# A minibinder at the surface of a bacterial isomerase

A lone tryptophan stands among the strands, helices and loops that form this site. The target is the sequence shown below from 1-(5-phosphoribosyl)-5-((5-phosphoribosylamino)methylideneamino)imidazole-4-carboxamide isomerase of Pseudomonadota, and the binder has 91 residues. No binder here has been made or assayed, so every structure and binding effect is a computed prediction.

Target sequence: MKNTAPTKVHLHKKSKILNIAFAHKSYQLPAEFLRVHSPSAEAQGYDQVVLVTGKMDVGIKELELSGNYGIRITFDDGHDTGIFTWNYLADLGENQKALWDTYLKKLEEENQSRDPHTQPLFFTPQSP

Starting binder: GSDDEDDEDVDLSGPSPEDVREVEAQLLKILKNMLAKVQNRPLSEDRLDYIAFRISQIKKEVKDLGVSNLEEFEKLFAKLMIALKAKLANQ

The binder's acidic leading loop runs beside the target's Val9 and Leu11, and binder Leu12 rests against that tryptophan, Trp86. Two binder helices then cross the surface around the target's Glu42, Ile83 and Tyr88. Each mutant changes the binder and is compared with the parent, the best design up to that point.

## The leading loop and its neighboring helices

Is the mutant with alanine in place of Asp19 and isoleucine in place of Val23 predicted to be affinity-enhancing, affinity-reducing or neutral?

Result: Affinity-reducing, by prediction, so the parent stays. Both original residues meet the target's Tyr69, Asp19 through a backbone hydrogen bond and Val23 through nonpolar contact. Ala19 instead touches the target's Ser66, while Ile23 keeps the target's Ile83 and reaches Thr85. Losing hold of the tyrosine may be the cost, though neither mutation is tried alone.

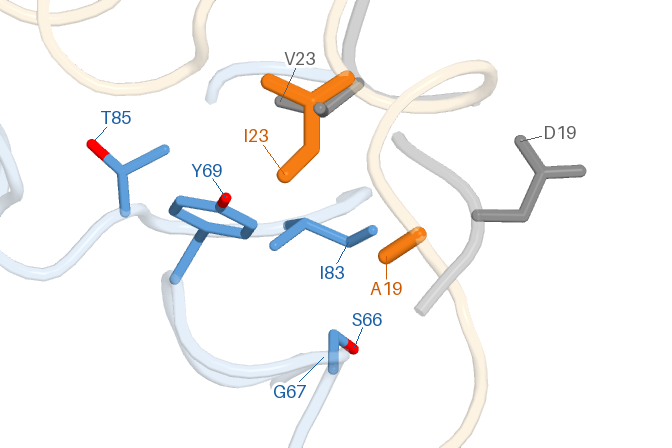
Isoleucine in place of Val23 and alanine in place of Asp19 near the target's Ser66, Tyr69, Ile83 and Thr85, with old side chains gray, new ones orange and target residues blue. The close-ups each come from a single predicted structure, whose polar contacts are dashed; some don't hold up in repeat predictions, and the text doesn't count them.

Is predicted binding better with serine in place of Asp11 and phenylalanine in place of Lys29?

Result: No, it is predicted to be much worse, and the mutant is dropped. Binder position 11 only grazes the target's Leu65 either way, and the new ring lies against the target's Ala43 as the lysine does. These contacts explain little. Elsewhere, hydrogen bonds to the target's Gly67, Tyr69 and Ala43 disappear, suggesting that the binder sits differently.

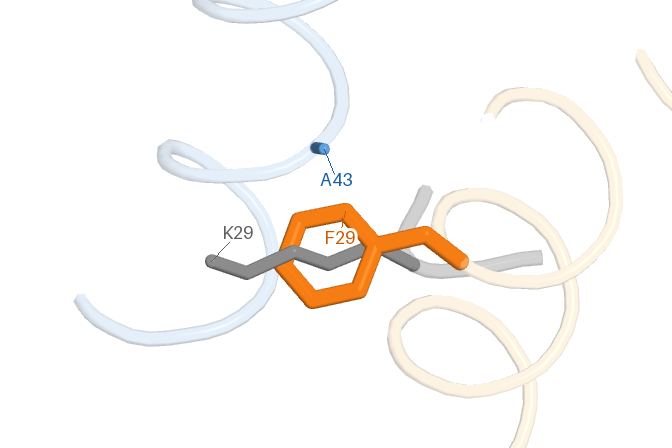
Phenylalanine in place of Lys29 beside the target's Ala43.

With tryptophan in place of Glu8 and tyrosine in place of Arg47, is the binder likely to gain or lose affinity?

Result: Likely to lose a great deal, so the parent is kept. Trp8 preserves the backbone hydrogen bond to the target's Leu11 and adds contact with Leu11 and Lys13. Arg47 touches the target's Val49 and pairs with Glu110, though close to the like charge of Lys106; Tyr47 finds no lasting partner. The binder's hold on the target's Tyr69 also loosens, and the added aromatic contact apparently cannot compensate.

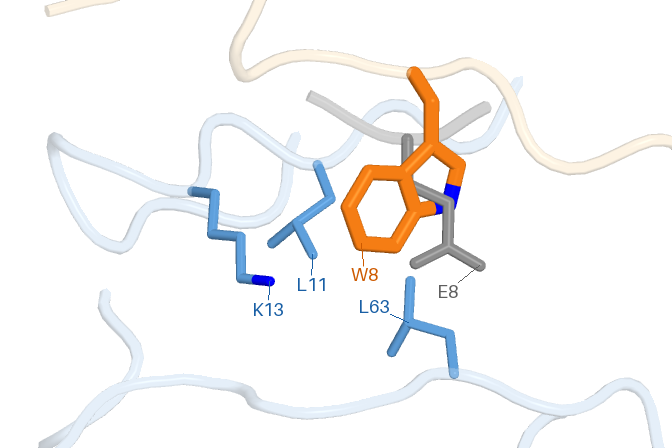
Tryptophan in place of Glu8 near the target's Leu11, Lys13 and Leu63.

How does the prediction classify serine in place of Asp3 together with alanine in place of Asn33?

Result: As affinity-reducing, and neither is kept. Ser3 gives up the aspartate's contact with the target's Lys14. Asn33 hydrogen-bonds to the backbone of the target's Glu42 and Ala43, whereas alanine merely touches Ala43. A methyl group cannot replace those polar bonds, which plausibly contributes to the loss.

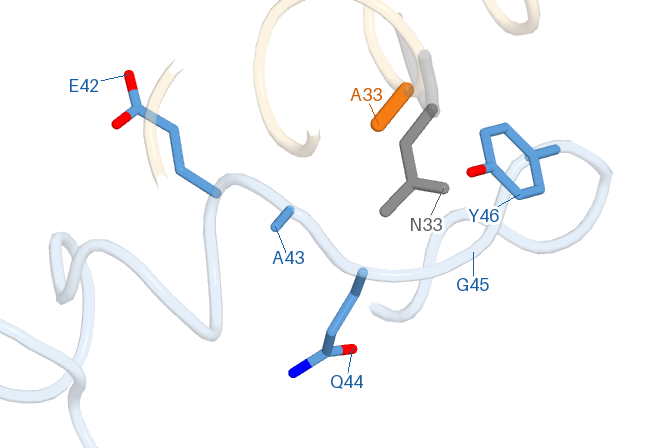
Alanine in place of Asn33 beside the target's stretch from Glu42 to Tyr46.

Does modelled binding improve with isoleucine in place of Glu8 and asparagine in place of Asp11?

Result: No, it is modelled as worse, and the parent stands. Ile8 retains the backbone bond to the target's Leu11 and adds nonpolar contact with it, while binder position 11 remains marginal. Binder Lys37 slips off the target's Val49, but the local contacts give no clear explanation. Each mutation removes a negative charge from the loop, which might matter.

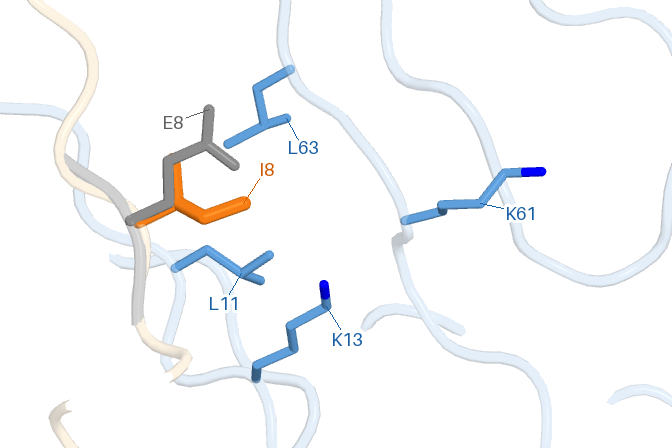
Isoleucine in place of Glu8 near the target's Leu11, Lys13, Lys61 and Leu63.

## The two helices and their polar partners

Is affinity expected to rise or fall with lysine in place of Glu5 and glutamine in place of Arg54?

Result: It is expected to fall sharply, so the mutant is set aside. Glu5 only brushes the target's Lys14, and Lys5 has no stable contact. Arg54 lies against the target's Tyr88 and forms a salt bridge with Glu42; the shorter, uncharged glutamine does neither. Binder Ile30 also leaves the target's Pro39 and Glu42, suggesting that the arginine helps seat both helices.

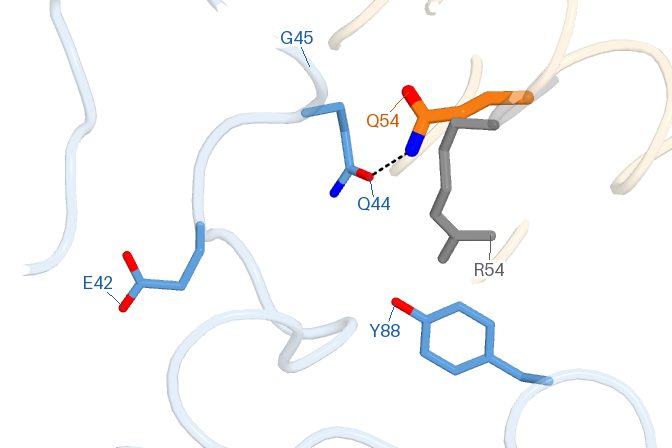
Glutamine in place of Arg54 near the target's Glu42, Gln44, Gly45 and Tyr88.

Which way does the prediction go for asparagine in place of Gln26 and lysine in place of Glu61?

Result: Strongly affinity-reducing in the prediction, and the parent stays. The mutant cannot be placed reliably on the target, so its contacts are unknown. In the parent, Gln26 touches the target's Pro39 and hydrogen-bonds to the Ile83 backbone, while Glu61 bonds to the target's Thr85. Asparagine may be too short, and lysine's side chain cannot accept a hydrogen bond as a carboxylate does.

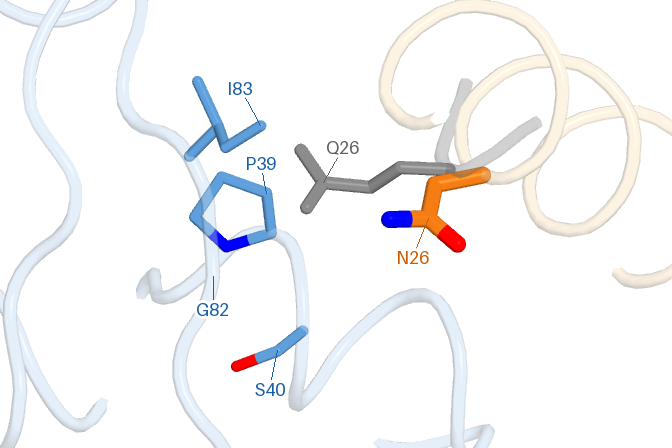
Asparagine in place of Gln26, laid onto the parent's pose, near the target's Pro39, Ser40, Gly82 and Ile83.

Is binding predicted to be better with phenylalanine in place of Gln26 and glycine in place of Tyr50?

Result: No, far worse in the prediction, and both are discarded. Phe26 spreads over the target's Pro39, Ala43, Gly82 and Ile83 but cannot make glutamine's hydrogen bond. Gly50 abandons the tyrosine's contacts with the target's Gln48 and Leu99, and glycine tends to destabilize helices. Bonds to the target's Gly67 and Tyr69 go too. Either mutation could be responsible.

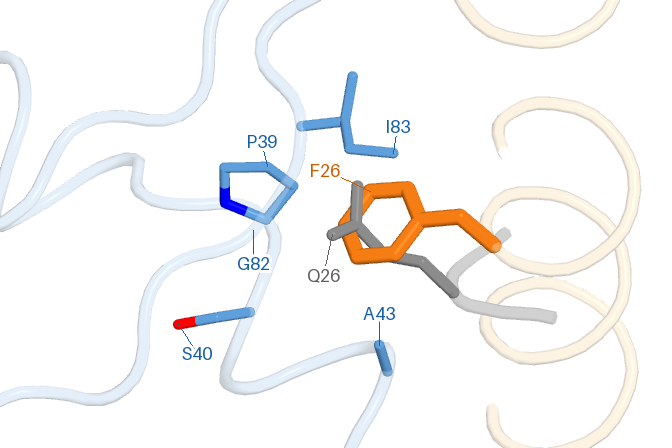
Phenylalanine in place of Gln26 among the target's Pro39, Ala43, Gly82 and Ile83.

Would aspartate in place of Arg47 and arginine in place of Lys60 be expected to gain or lose affinity?

Result: Expected to gain, and this mutant becomes the parent. Binder Asp47 stays against the target's Val49 and trades the arginine's salt bridge with Glu110 for one with Lys106, turning a likely repulsion into an attraction. Arg60 keeps the lysine's salt bridge with the target's Asp91 and also touches Met1. The charge reversal is an appealing explanation, although the mutations come together.

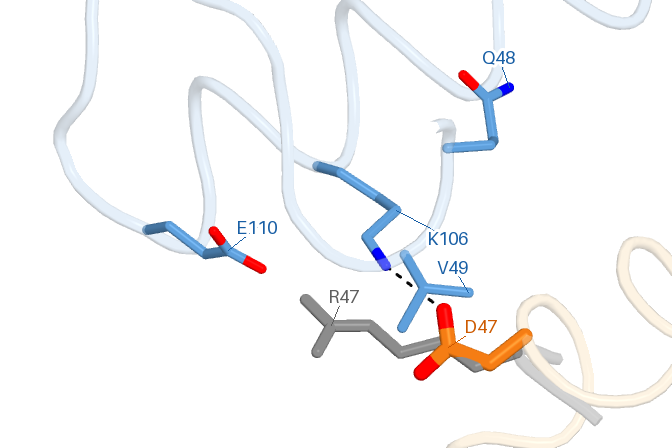
Aspartate in place of Arg47 near the target's Gln48, Val49, Lys106 and Glu110.

Is tyrosine in place of Glu22, with glutamine in place of Asp46, computed to enhance affinity, reduce it or be neutral?

Result: Neutral, as computed, so the parent is unchanged. Tyr22 keeps contact with the target's Ile83 and exchanges a salt bridge with Arg72 for a hydrogen bond to the Thr81 backbone. Gln46 loses the aspartate's salt bridge with the target's Lys105. Binder Asp19 now pairs with the target's Arg72, which may offset these losses.

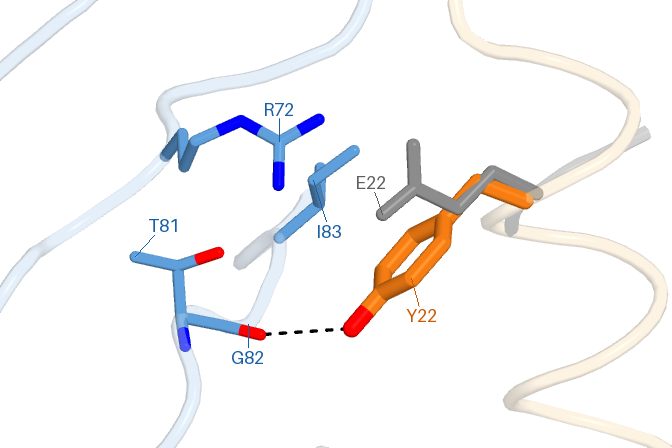
Tyrosine in place of Glu22 near the target's Arg72, Thr81, Gly82 and Ile83.

## The loop along the target's strand

Is predicted binding better with arginine in place of Glu8 and asparagine in place of Ser16?

Result: Not better; it is predicted to be about the same, and the parent stays. Arg8 keeps the backbone bond to the target's Leu11 and adds one to His10, which binder Asp7 stops bonding. Ser16 nestles against the target's Leu65 and Gly67 and bonds to the Gly67 backbone, while the larger asparagine only skims the area. That contact seems dispensable here.

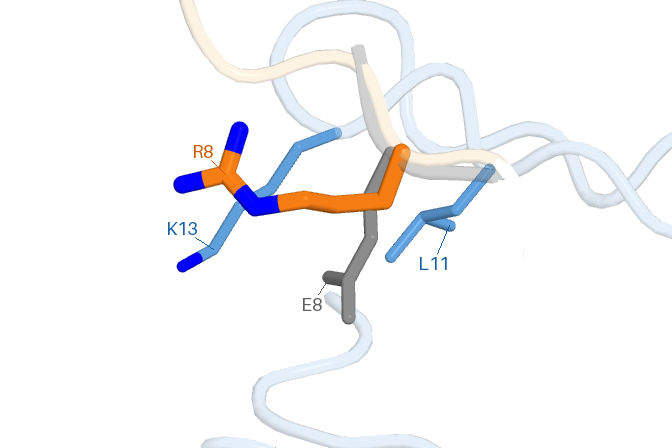
Arginine in place of Glu8 beside the target's Leu11 and Lys13.

Is a gain or a loss of affinity likely with tyrosine in place of Asp7 and glutamine in place of Asp9?

Result: Likely neither; predicted affinity holds, and the mutant is not adopted. Tyr7 lies against the target's His10 and His12 without the aspartate's hydrogen bonds, and Gln9 bonds to His10 as Asp9 does. These histidines appear to accept uncharged partners, though a new salt bridge from binder Asp19 to the target's Arg72 may hide a cost.

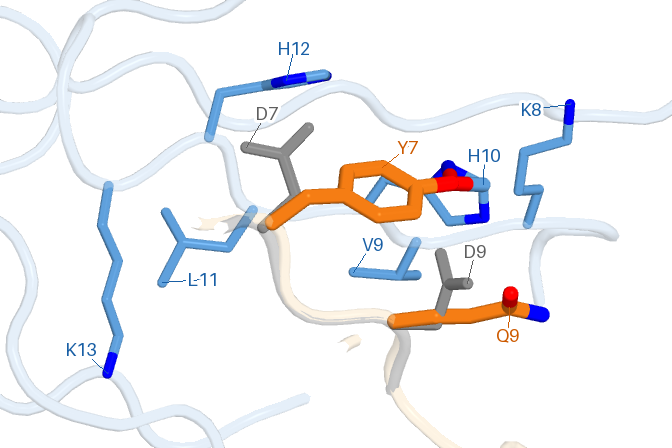
Tyrosine in place of Asp7 and glutamine in place of Asp9 along the target's Lys8 to Lys13, including His10 and His12.

How is the mutant with glutamate in place of Asp6 and arginine in place of Glu8 classed in the prediction?

Result: As neutral, leaving the parent in place. Either acid at binder position 6 makes only glancing contact with the target's Lys13. Arg8 again bonds through its backbone to the target's Leu11 and His10, as binder Asp7 loses its His10 bond. Since every residue tried at position 8 keeps the Leu11 bond, the backbone seems to do the main work there.

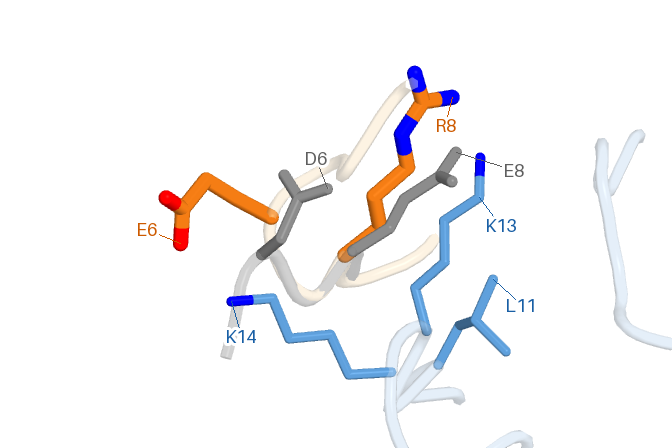
Arginine in place of Glu8 and glutamate in place of Asp6 near the target's Leu11, Lys13 and Lys14.

## The helical face and its edges

Does predicted binding improve with histidine in place of Asn33 and asparagine in place of Arg60?

Result: No, the prediction is essentially unchanged, and so is the parent. His33 loses asparagine's bond to the target's Glu42 but still bonds to the Ala43 backbone and lies along Gln44 and Gly45. Asn60 gives up the target's Asp91 and Met1 altogether. This suggests that the salt bridge is optional, and that binder Asp47 may account for more of the earlier gain than Arg60.

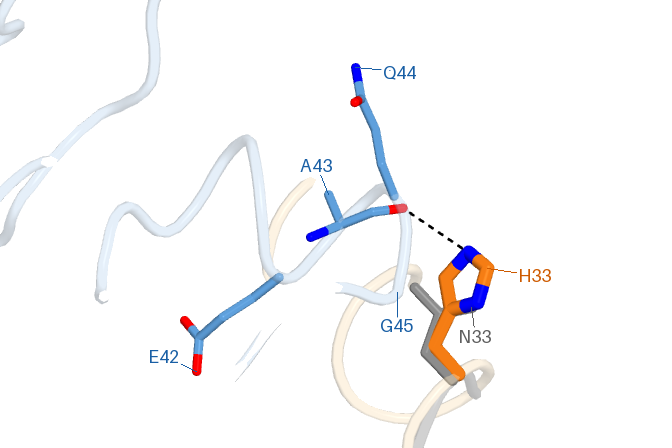
Histidine in place of Asn33 beside the target's Glu42, Ala43, Gln44 and Gly45.

With glutamate in place of Asn33 and isoleucine in place of Arg54, is affinity likely to be gained or lost?

Result: Likely lost, by a large margin, so the parent is retained. No trustworthy arrangement of the complex emerges. Unlike asparagine or histidine, a charged glutamate cannot donate a hydrogen bond to the target's backbone, and isoleucine cannot replace the arginine's salt bridge with the target's Glu42. Adding an acid near that glutamate while removing its positive partner is a plausible cause.

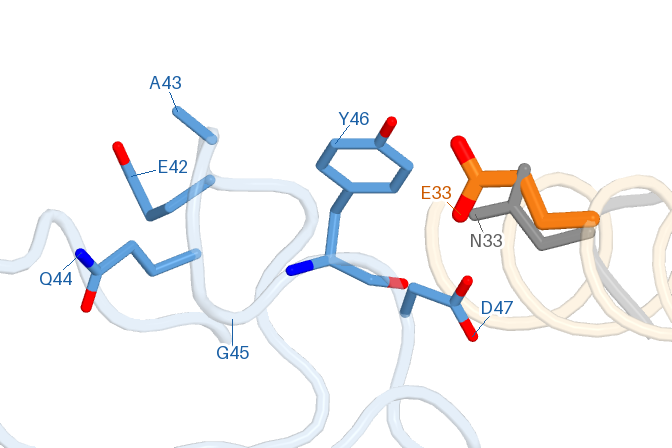
Glutamate in place of Asn33 near the target's stretch from Glu42 to Asp47.

Are glutamate in place of Asp7 and aspartate in place of Glu22 predicted to be enhancing, reducing or neutral for affinity?

Result: Neutral, by prediction, and neither is carried forward. Glu7 keeps the hydrogen bonds to the target's His10 and His12, though it leaves Leu11. Asp22 keeps the salt bridge with the target's Arg72 but no longer reaches Ile83. Both sites seem to tolerate an acid of either length.

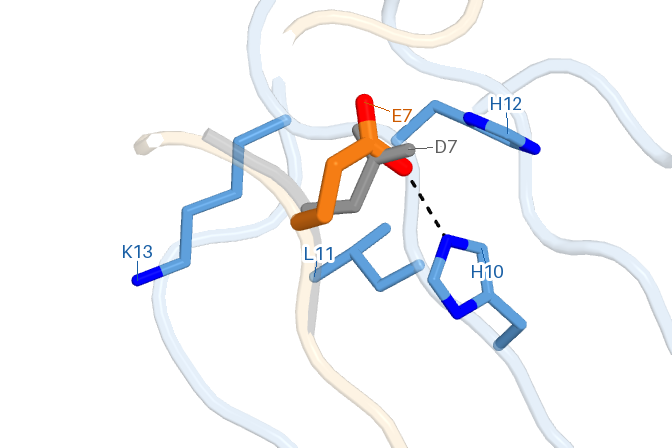
Glutamate in place of Asp7 near the target's His10, Leu11, His12 and Lys13.

Is modelled binding better with isoleucine in place of Gln57 and aspartate in place of Glu61?

Result: Better, yes, in the model, and this mutant is the new parent. Ile57 gives up glutamine's hydrogen bond to the target's Asp91 but fits against Asn87, Tyr88 and Asp91. Asp61 keeps the bond to the target's Thr85 and adds one to Asn87. Binder Phe53 also settles against the target's Asp91 and Leu99. A nonpolar side chain beside the tyrosine ring and a shorter acid may together seat the second helix more snugly.

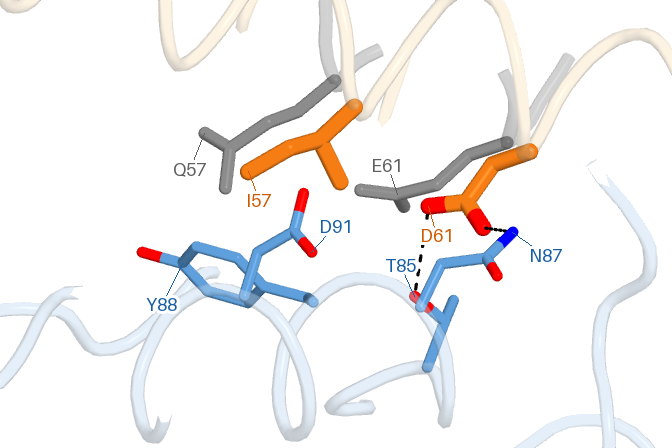
Isoleucine in place of Gln57 and aspartate in place of Glu61 against the target's Thr85, Asn87, Tyr88 and Asp91.

Is the binder expected to gain or lose affinity with asparagine in place of Ser16 and tyrosine in place of Ala36?

Result: Expected to lose it, so the parent stays. Asn16 again forfeits the serine's bond to the target's Gly67. Tyr36 reaches the target's Tyr46 and Asp47, which alanine does not, but binder Lys37 loses its bond to the target's Gly45 and its salt bridge with the target's Asp47. Because Asn16 is tolerated in an earlier mutant, the bulky tyrosine is the likelier cause.

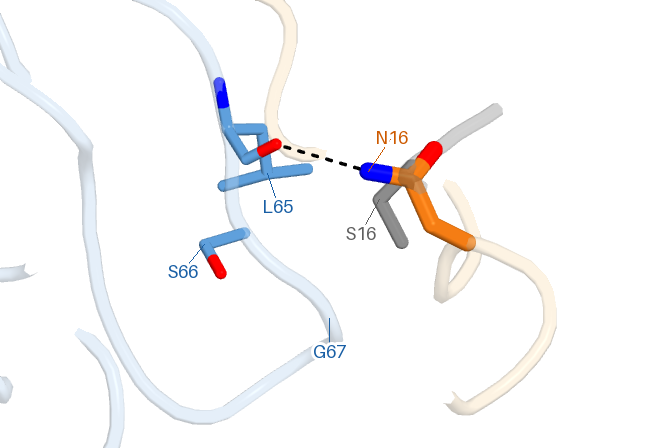
Asparagine in place of Ser16 near the target's Leu65, Ser66 and Gly67.

Where does the prediction put arginine in place of Lys37 with leucine in place of Arg41: enhancing, reducing or neutral?

Result: Affinity-reducing, as predicted for the pair, and the parent is kept. Arg37 touches the target's Tyr46 and Val50 but lacks lysine's hydrogen bond to Gly45, salt bridge with Asp47 and contact with Val49. Leu41 meets the target's Tyr46, whereas Arg41 meets Val50. Keeping the charge at binder position 37 does not preserve the polar contacts, so lysine's shape may matter.

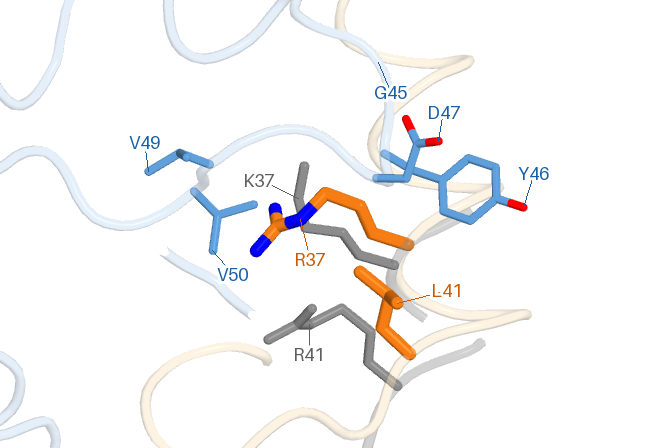
Arginine in place of Lys37 and leucine in place of Arg41 near the target's Gly45, Tyr46, Asp47, Val49 and Val50.

## The whole interface

The best design overall carries aspartate in place of Arg47, isoleucine in place of Gln57, arginine in place of Lys60 and aspartate in place of Glu61. It is predicted to bind far better than the start, with a confidently modelled interface.

Final binder: GSDDEDDEDVDLSGPSPEDVREVEAQLLKILKNMLAKVQNRPLSEDDLDYIAFRISIIKRDVKDLGVSNLEEFEKLFAKLMIALKAKLANQ

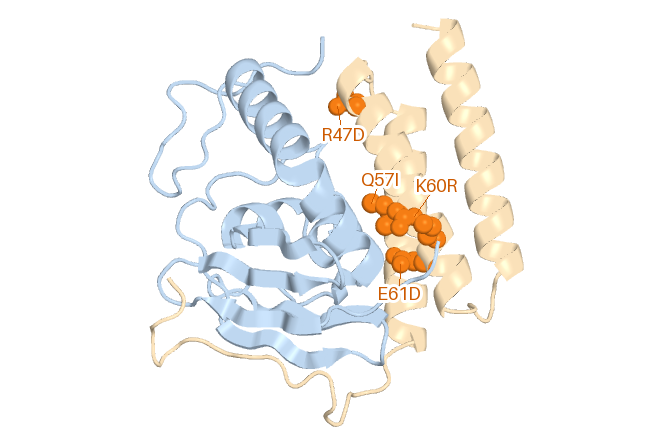
The whole final complex, with the target pale blue, the binder pale orange and side chains that differ from the start as orange spheres.

What does this target want from a binder? Since all mutations come in pairs, single-position preferences are inferences. On the second helix, the predictions favor arginine at 54 for the target's Glu42 and Tyr88, an acid at 47 facing the target's Lys106, and tyrosine at 50 against the target's Leu99. They also favor isoleucine at 57 with aspartate at 61, covering the target's Thr85, Asn87 and Tyr88.

On the first helix, they favor side chains that can donate hydrogen bonds to the target's backbone: glutamine at 26, asparagine or histidine at 33, and lysine at 37. Binder Val20 and Val23 supply nonpolar contact with the target's Tyr69. The leading loop holds on through backbone pairing at 8 and 10 and through Leu12 against the target's Trp86, while binder positions 6, 7, 9, 22, 46 and 60 appear more forgiving.

The predictions argue against removing Arg54, putting a positive charge at 61, stripping position 50 to glycine, or trading the first helix's polar bonds for extra nonpolar contact.